# Tuning a nanobody against Q12XB4

The target is the protein with UniProt accession Q12XB4, and the binder is a 125-residue nanobody.

Target sequence: MLDFVGLGLFDEKDISLKGLEKIHNADKVYVEFYTSILMGTDLEKMEMLYKKKITVLSREDVEQHAEDWLVDAKDSNVVFLTGGDTMVSTTHVDLRLRAADMGIKTTLIHGASIASAICGLSGLQNYRFGKSVTIPHPYVSNRGVRVVSQTPYDTIKNNIEAGLHTAVFLDIDKDKGYMTVNQAMEILLEVEGKLGEGVMVDRLAVGIARAGSPSPVVKADYIEALRDYYLGGPLHIVVIPAELHFVEAEALVKLAGAPEGILENID

Starting nanobody: EVQLVESGGGVVQPGGSLRLSCAASGFTVSSNYLYWYRQAAGIERELIASIYSGGSTYYVDSVKGRFTISRDNSENTMYLQMNSLRAEDTGLYYCARVKYTYDSSGYRRYYFDYWGQGTLVTVSS

Co-folded model of the target and the binder:
């Protein structure tokens, strides 16, 4: 039997009681760290709390050599751990399909996802979100040209035109590090300067840091001002609201420190 | 010791072009926020363009589309390409290194810790 268990948002304590029960009854426990990062923990802390040896699988182990460890689930209890909620923003549905082809029963034990946490932290309604996007770090091409992706700008524009909020994920790179809200605002304003379409002019944004931690930061302001706001350490995420309902605007003012003037634009 | 040296100023006719240089020493241009300012006679210095440490650029509305800020990390130099020059662009052009601290509300407050000597641009017929 193969149980997929979500680890939640931040540290080893975010696992559900059901998830912990599955670990305790498991013959083998696997984890992958390549789809998500739990900033408040590491393998040693997880093994200490869960009282179980945990084997780390690489992307290659999961995507190319899955049968090498899936076969154990035919005759024993196997747990596969993923940050956040299992299956969300991953290709791990392929593992369930492979397991089914092998006659292996699978279950999902859910954990908290960043996709839902941003709604609670910001006060924005989940059904009012459109397509999400990631802002990649700019780079210099082989021809010496600075490349800045226009895709995040276009996605935000299209969502705003449809009355939909945008969840904006921020790039992670070994050399350039964790992208901050400050850097993200700089990039969006740079693209606005090139396109001149006004999408980022007087545009509200919500910066969120350390979701799921004891001390998350949620700050809403206009993009030019948020560029200059200190949110502290990683991981950062941005939300760009579209047209706000009254309750959403009130939540941003009261819970995220948005300028009170945004309430004057709500009819 | 930190130095900023502007060059490339001169006299040009309306509609003409100039390229200003800001040669830096004592620090790397790629790790710093750099601004171009100009000062017309009897007027306070005005920001016209900036380049951030990550390479993002900003322009005030009066020069947007006409001026381009850039840098060459191998020469440790910032540039201002000025096209379609107008009489009102006449002034002394400075480059500056910009730093910031955080205020008690958590927002950056920018300040200039080094300025160049300026290079004069005159746009006249």

Numbering runs sequentially along each chain, without an antibody scheme. The site includes an acidic helix bearing Glu186 and Glu190, which faces the nanobody's CDR2 loop, and a stretch from Lys219 to Tyr230, which mainly meets CDR3. All structures and binding outcomes here are computed rather than measured.

Each mutant is made from, and compared with, the current lead: the best design so far.

## p.Tyr102Trp

In CDR3, Tyr102 rests against target Tyr230. Would tryptophan tighten or loosen the grip?

Prediction: Loosen it, by a lot.

The mutant has no reliable modelled placement, so contacts cannot explain the loss. The larger ring may simply not fit. The starting design stays.

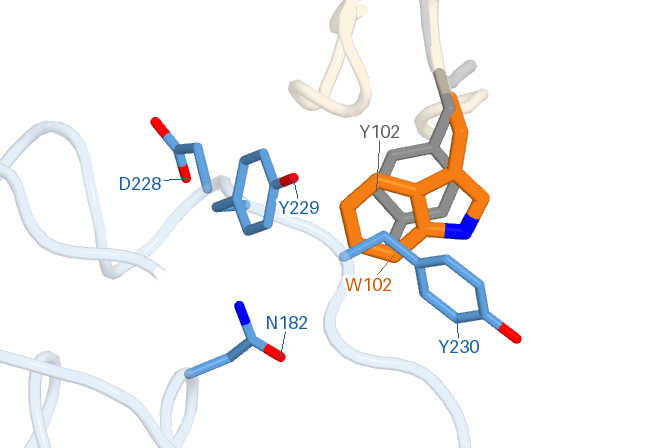
The p.Tyr102Trp change (old side chain gray, new orange) with target Asn182, Asp228, Tyr229 and Tyr230 in blue. In every panel, a dashed line is a polar contact in that particular model; the text follows the consensus of the predictions, so the two can differ.

## p.Tyr52Trp

In CDR2, Tyr52 lies against target Glu186 and hydrogen-bonds to Arg227. Should tryptophan go into the affinity-maturation round?

Prediction: Yes; it seems to boost binding slightly.

Trp52 loses the hydrogen bond but presses against both target residues, so its broader ring may compensate for the missing hydroxyl. This becomes the current lead.

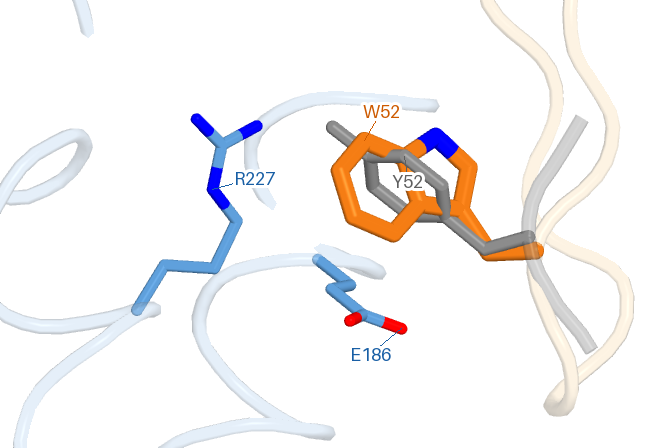
The p.Tyr52Trp change beside target Glu186 and Arg227.

## p.Trp52Asn, p.Gly55Asp and p.Ser56His

Within CDR2, Trp52 contacts target Glu186 and Arg227, and the Gly55 backbone hydrogen-bonds to target Arg146. Binder Ser56 touches both helix glutamates, bonding to Glu190. How would these changes affect complex formation?

Prediction: Complex formation is strongly disfavoured.

No dependable pose emerges. Lost aromatic surface or crowding in the loop could be responsible, but the effects cannot be separated. None is kept.

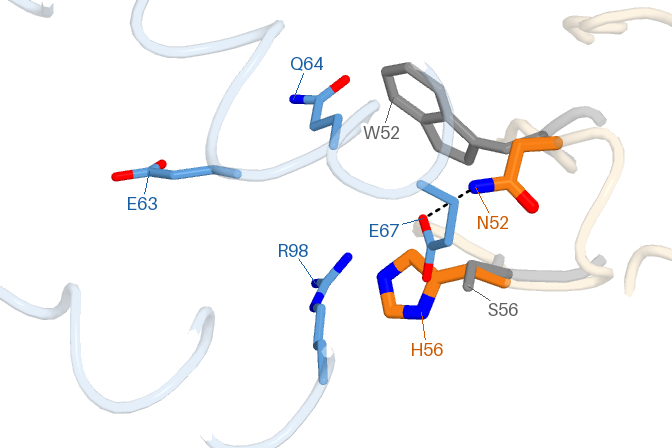
The p.Ser56His and p.Trp52Asn changes with target Glu63, Gln64, Glu67 and Arg98, the previous binder overlaid on the new pose.

## p.Trp52Asn, p.Gly106Leu and p.Tyr110Lys

While Trp52 covers target Glu186 and Arg227, CDR3's Gly106 pairs backbones with target Tyr230, and its Tyr110 touches and hydrogen-bonds to target Asp228. Is replacing all three affinity-enhancing, affinity-reducing or affinity-neutral?

Prediction: Sharply affinity-reducing.

The binding geometry is uncertain. Removing two rings while adding bulk at a close backbone contact is plausibly costly, though no single change can be blamed. The current lead stands.

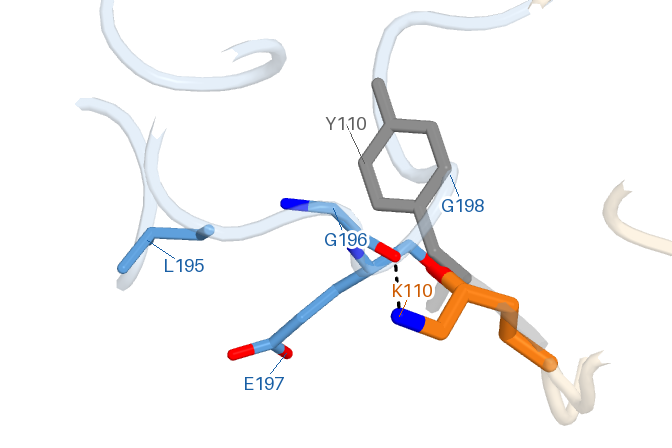
The p.Tyr110Lys change with target Leu195 through Gly198, the previous binder overlaid.

## p.Trp52Tyr, p.Gly54Tyr and p.Tyr114His

In CDR2, Trp52 leans on target Glu186 and Arg227, and the Gly54 backbone bonds to target Arg146. CDR3's Tyr114 has no lasting contact. Would these changes tighten or loosen the grip?

Prediction: Tighten it.

Tyr54 hydrogen-bonds to target His137 and nestles against it, Pro138, Gln183 and Ile187. Binder Tyr52 keeps the tryptophan's partners, and His114 stays unengaged. Around target Glu186, binder Tyr58 gains a hydrogen bond to the backbone, while Tyr33 loses its hydrogen bond and Arg108 its salt bridge.

A ring bridging the target's loop and helix is the likeliest benefit, although it is not tested alone. All three changes carry forward.

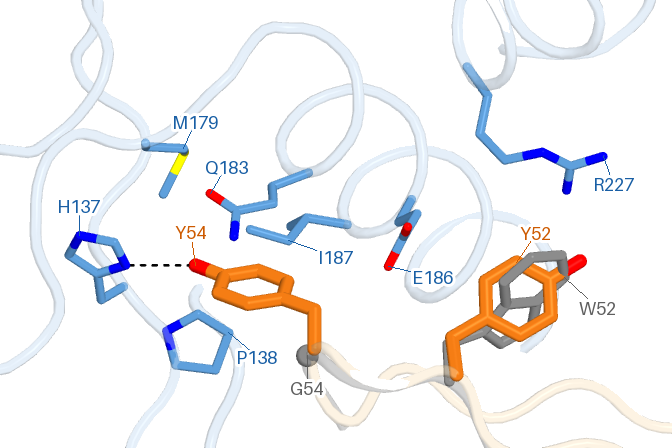
The p.Gly54Tyr and p.Trp52Tyr changes among target His137, Pro138, Gln183, Glu186, Ile187 and Arg227.

## p.Lys99Glu and p.Ser105Glu

In CDR3, Lys99 makes no consistent target contact, and Ser105 only grazes target Tyr229. Should two glutamates go into affinity maturation?

Prediction: No; they seem to undermine binding severely.

There is no trustworthy pose to inspect. Extra negative charge may be unwelcome near this acidic site, or Lys99 may support the loop's shape. Both changes are dropped.

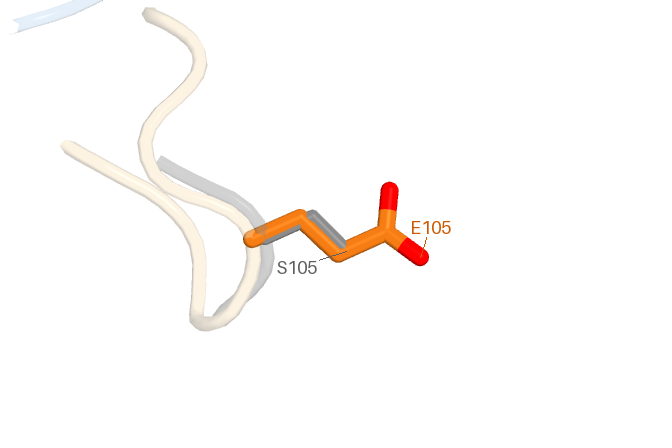
The p.Ser105Glu change, with no target residue near enough to draw.

## p.Ser50Arg, p.Ser105Glu and p.Arg109Thr

Neither CDR2's Ser50 nor CDR3's Arg109 steadily touches the target, while Ser105 brushes target Tyr229. What happens to complex formation when all three change?

Prediction: It is heavily disfavoured.

Arg50 puts a positive charge near target Arg227, suggesting repulsion. Binder Tyr52 loses contact with that arginine, and Ser56 and Tyr58 lose hydrogen bonds to target Glu190 and Glu186, respectively. Binder Lys64 newly touches and bonds to target Gly193, apparently without making up the difference. The other changes may also contribute, and none is retained.

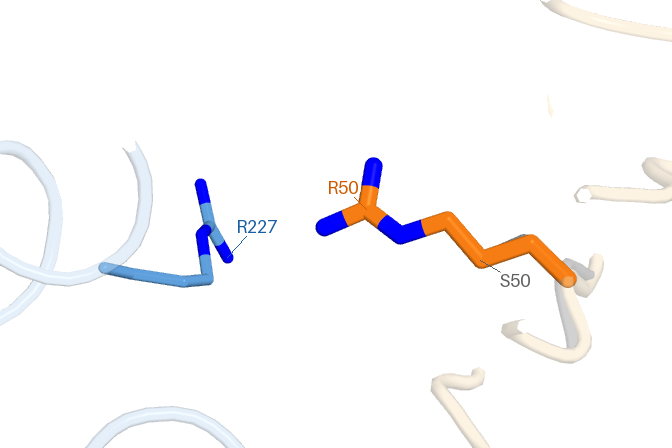
The p.Ser50Arg change beside target Arg227.

## p.Ser31Asp and p.Lys99Glu

Ser31 in CDR1 and Lys99 in CDR3 both lack stable target contacts. Does making them acidic enhance affinity, reduce it or leave it alone?

Prediction: It greatly reduces affinity.

Neither new residue engages the target, and binder Tyr33 even regains its hydrogen bond to target Glu186, so contacts do not explain the result. Both mutants containing p.Lys99Glu fare badly, which suggests an indirect role for the lysine without proving one. The current lead is unchanged.

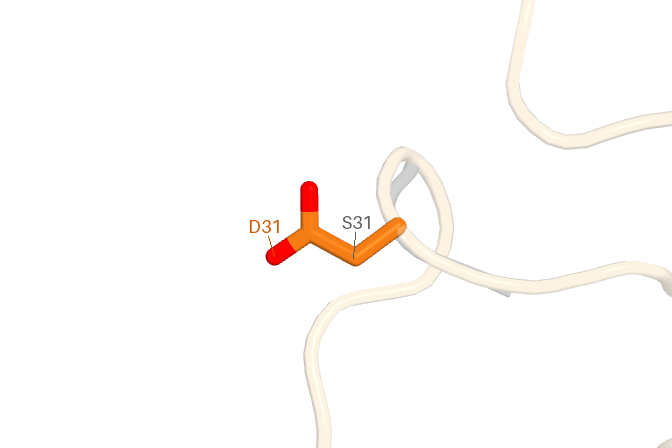
The p.Ser31Asp change, with no target residue within drawing range.

## p.Ser56Thr

CDR2's Ser56 now hydrogen-bonds to target Glu186 and Glu190 and rests against the latter. Would threonine tighten or loosen the grip?

Prediction: Tighten it.

Thr56 keeps the bond to target Glu186 and fits against Glu186, Ile187 and Glu190. The backbone of binder Thr57 picks up a bond to that last glutamate, while Tyr52 slips off target Arg227. Threonine's extra methyl probably adds useful hydrophobic contact while preserving a hydroxyl for the acidic helix. This becomes the current lead.

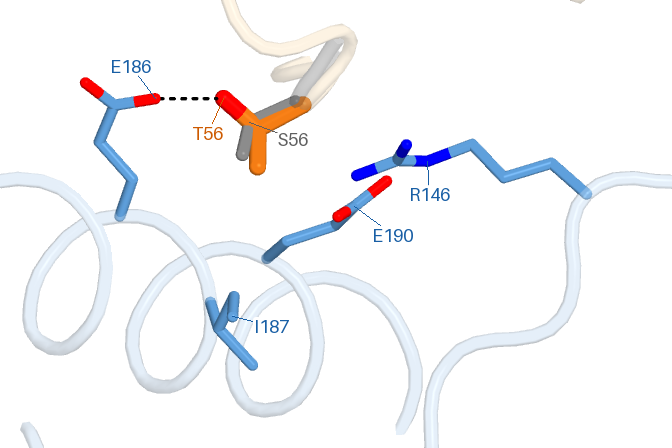
The p.Ser56Thr change with target Arg146, Glu186, Ile187 and Glu190.

## p.Gly55Trp, p.Thr57Tyr, p.Tyr102Ile and p.Tyr107Gln

CDR2's Gly55 and Thr57 hydrogen-bond to target Arg146 and Glu190, respectively. In CDR3, Tyr102 meets target Tyr230, while Tyr107 bonds to target Lys219 and Asp221 and lies against Lys219, Ala225 and Tyr229. Do these replacements belong in affinity maturation?

Prediction: No; they seem to weaken binding drastically.

The nanobody cannot be placed with confidence. Losing the well-connected Tyr107 ring is one plausible cause, and added bulk in CDR2 is another. The set is discarded.

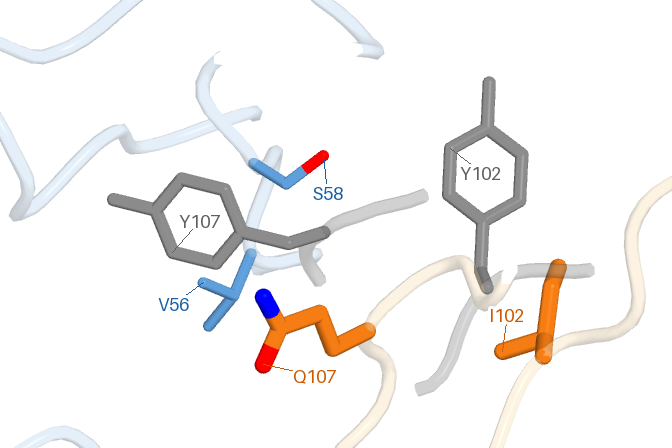
The p.Tyr107Gln and p.Tyr102Ile changes with target Val56 and Ser58, the previous binder overlaid.

## p.Thr56Ser and p.Tyr58Trp

In CDR2, Thr56 bonds to target Glu186 and contacts it, Ile187 and Glu190. Binder Tyr58 bonds to the target's Glu186 backbone and touches Leu189. How does complex formation respond to this pair of changes?

Prediction: It is strongly disfavoured.

Ser56 holds only target Glu186, Trp58 finds no steady partner, and binder Thr57 loses its bonds to target Glu190. Undoing the helpful threonine probably accounts for some of the loss, and tryptophan may be too bulky beside the helix. Neither change stays.

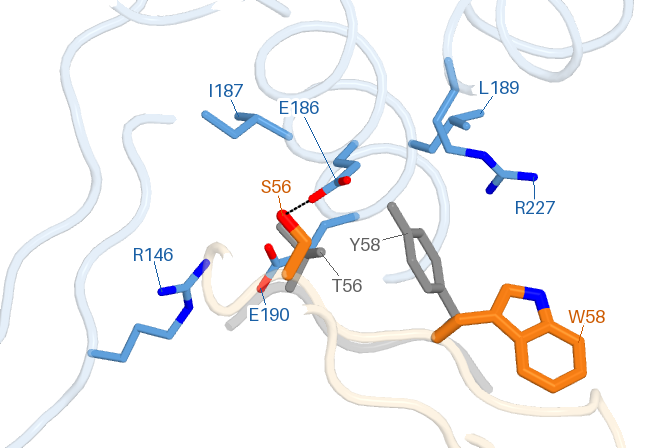
The p.Thr56Ser and p.Tyr58Trp changes with target Glu186, Ile187, Leu189 and Glu190.

## p.Tyr54Val, p.Gly55Tyr, p.Thr56Tyr and p.Tyr58His

Along CDR2, Tyr54 spans target His137, Pro138, Gln183 and Ile187, Gly55 bonds to target Arg146, and Thr56 and Tyr58 hold the acidic helix. Is this combination affinity-enhancing, affinity-reducing or affinity-neutral?

Prediction: Affinity-reducing, by a wide margin.

No convincing complex forms in the model. Shrinking two rings while enlarging two small residues may spoil the loop's match to the surface. The current lead remains.

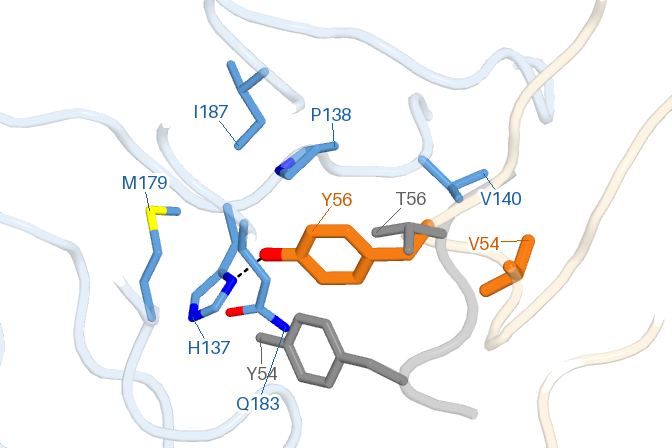
The p.Thr56Tyr and p.Tyr54Val changes with target His137, Pro138, Gln183 and Ile187, the previous binder overlaid.

## p.Ser31Asp, p.Asn32Tyr, p.Ser50Tyr, p.Thr57His and p.Tyr58Phe

CDR1's Ser31 and Asn32 and CDR2's Ser50 have no regular target partners. Binder Thr57 bonds to target Glu190, while Tyr58 touches target Leu189 and bonds to the Glu186 backbone. Would these changes tighten or loosen the grip?

Prediction: Tighten it.

Phe58 gives up the hydrogen bond but lies across target Glu186, Leu189 and Glu190. Binder His57 only skims target Arg146 and Glu190, Tyr50 just reaches target Arg227, and CDR1's Asp31 and Tyr32 remain unengaged. Binder Tyr52 regains target Arg227, and Tyr54 adds contact with target Glu186.

Broader aromatic packing may outweigh the lost hydrogen bonds, though the credit belongs to the group. All five changes are kept.

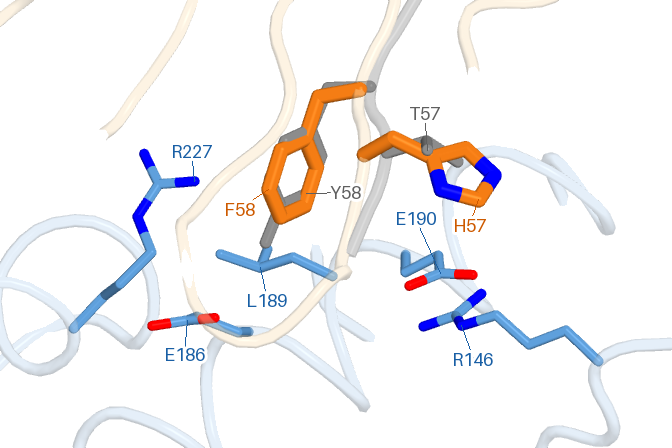
The p.Tyr58Phe and p.Thr57His changes with target Arg146, Glu186, Leu189, Glu190 and Arg227.

## p.Arg108Thr

CDR3's Arg108 lies against target Asp228, and their backbones share a hydrogen bond. Should threonine go into affinity maturation?

Prediction: No; it seems to undermine binding badly.

The pose is too uncertain to show why. A short, branched side chain might disturb the backbone pairing, and losing positive charge may weaken attraction to the site. Arginine stays.

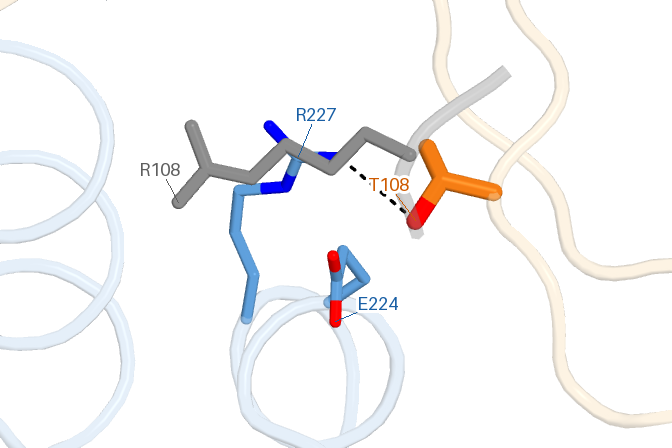
The p.Arg108Thr change with target Glu224 and Arg227, the previous binder overlaid.

## The resulting nanobody

The best design comes from the five-change mutant and is predicted to bind far better than the start. Altogether it carries p.Ser31Asp, p.Asn32Tyr, p.Ser50Tyr, p.Gly54Tyr, p.Ser56Thr, p.Thr57His, p.Tyr58Phe and p.Tyr114His.

Final sequence: EVQLVESGGGVVQPGGSLRLSCAASGFTVSDYYLYWYRQAAGIERELIAYIYSYGTHFYVDSVKGRFTISRDNSENTMYLQMNSLRAEDTGLYYCARVKYTYDSSGYRRYYFDHWGQGTLVTVSS

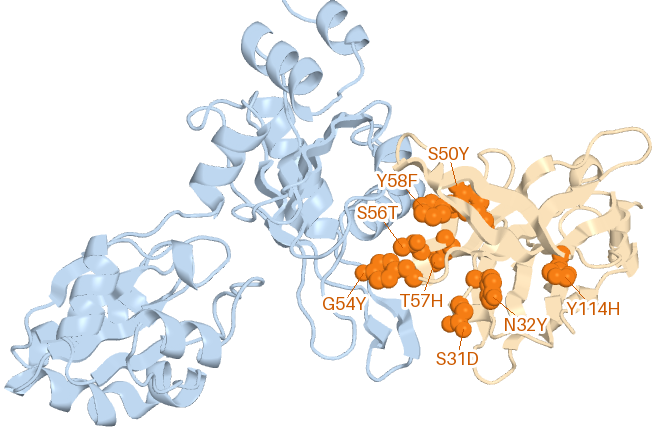
The whole complex, target pale blue and binder pale orange, with side chains that differ from the start as orange spheres.

## What this target wants

In CDR2, the predictions favor close packing along the acidic helix: an aromatic at 52 over target Glu186 and Arg227, tyrosine at 54 reaching target His137, threonine at 56 beside target Ile187, and phenylalanine at 58 against target Leu189. Binder Gly55 supplies a backbone bond. Support for positions 54 and 58 comes only from combined changes.

In CDR3, they favor keeping tyrosines at 102, 107 and 110, along with Gly106 and Arg108, whose backbones pair with target Tyr230 and Asp228.

The clearest predicted liabilities are tryptophan at binder position 102 and threonine at 108. Combined changes also caution against asparagine at 52, replacing Gly55, tryptophan at 58, arginine at 50, and glutamate at 99 or 105.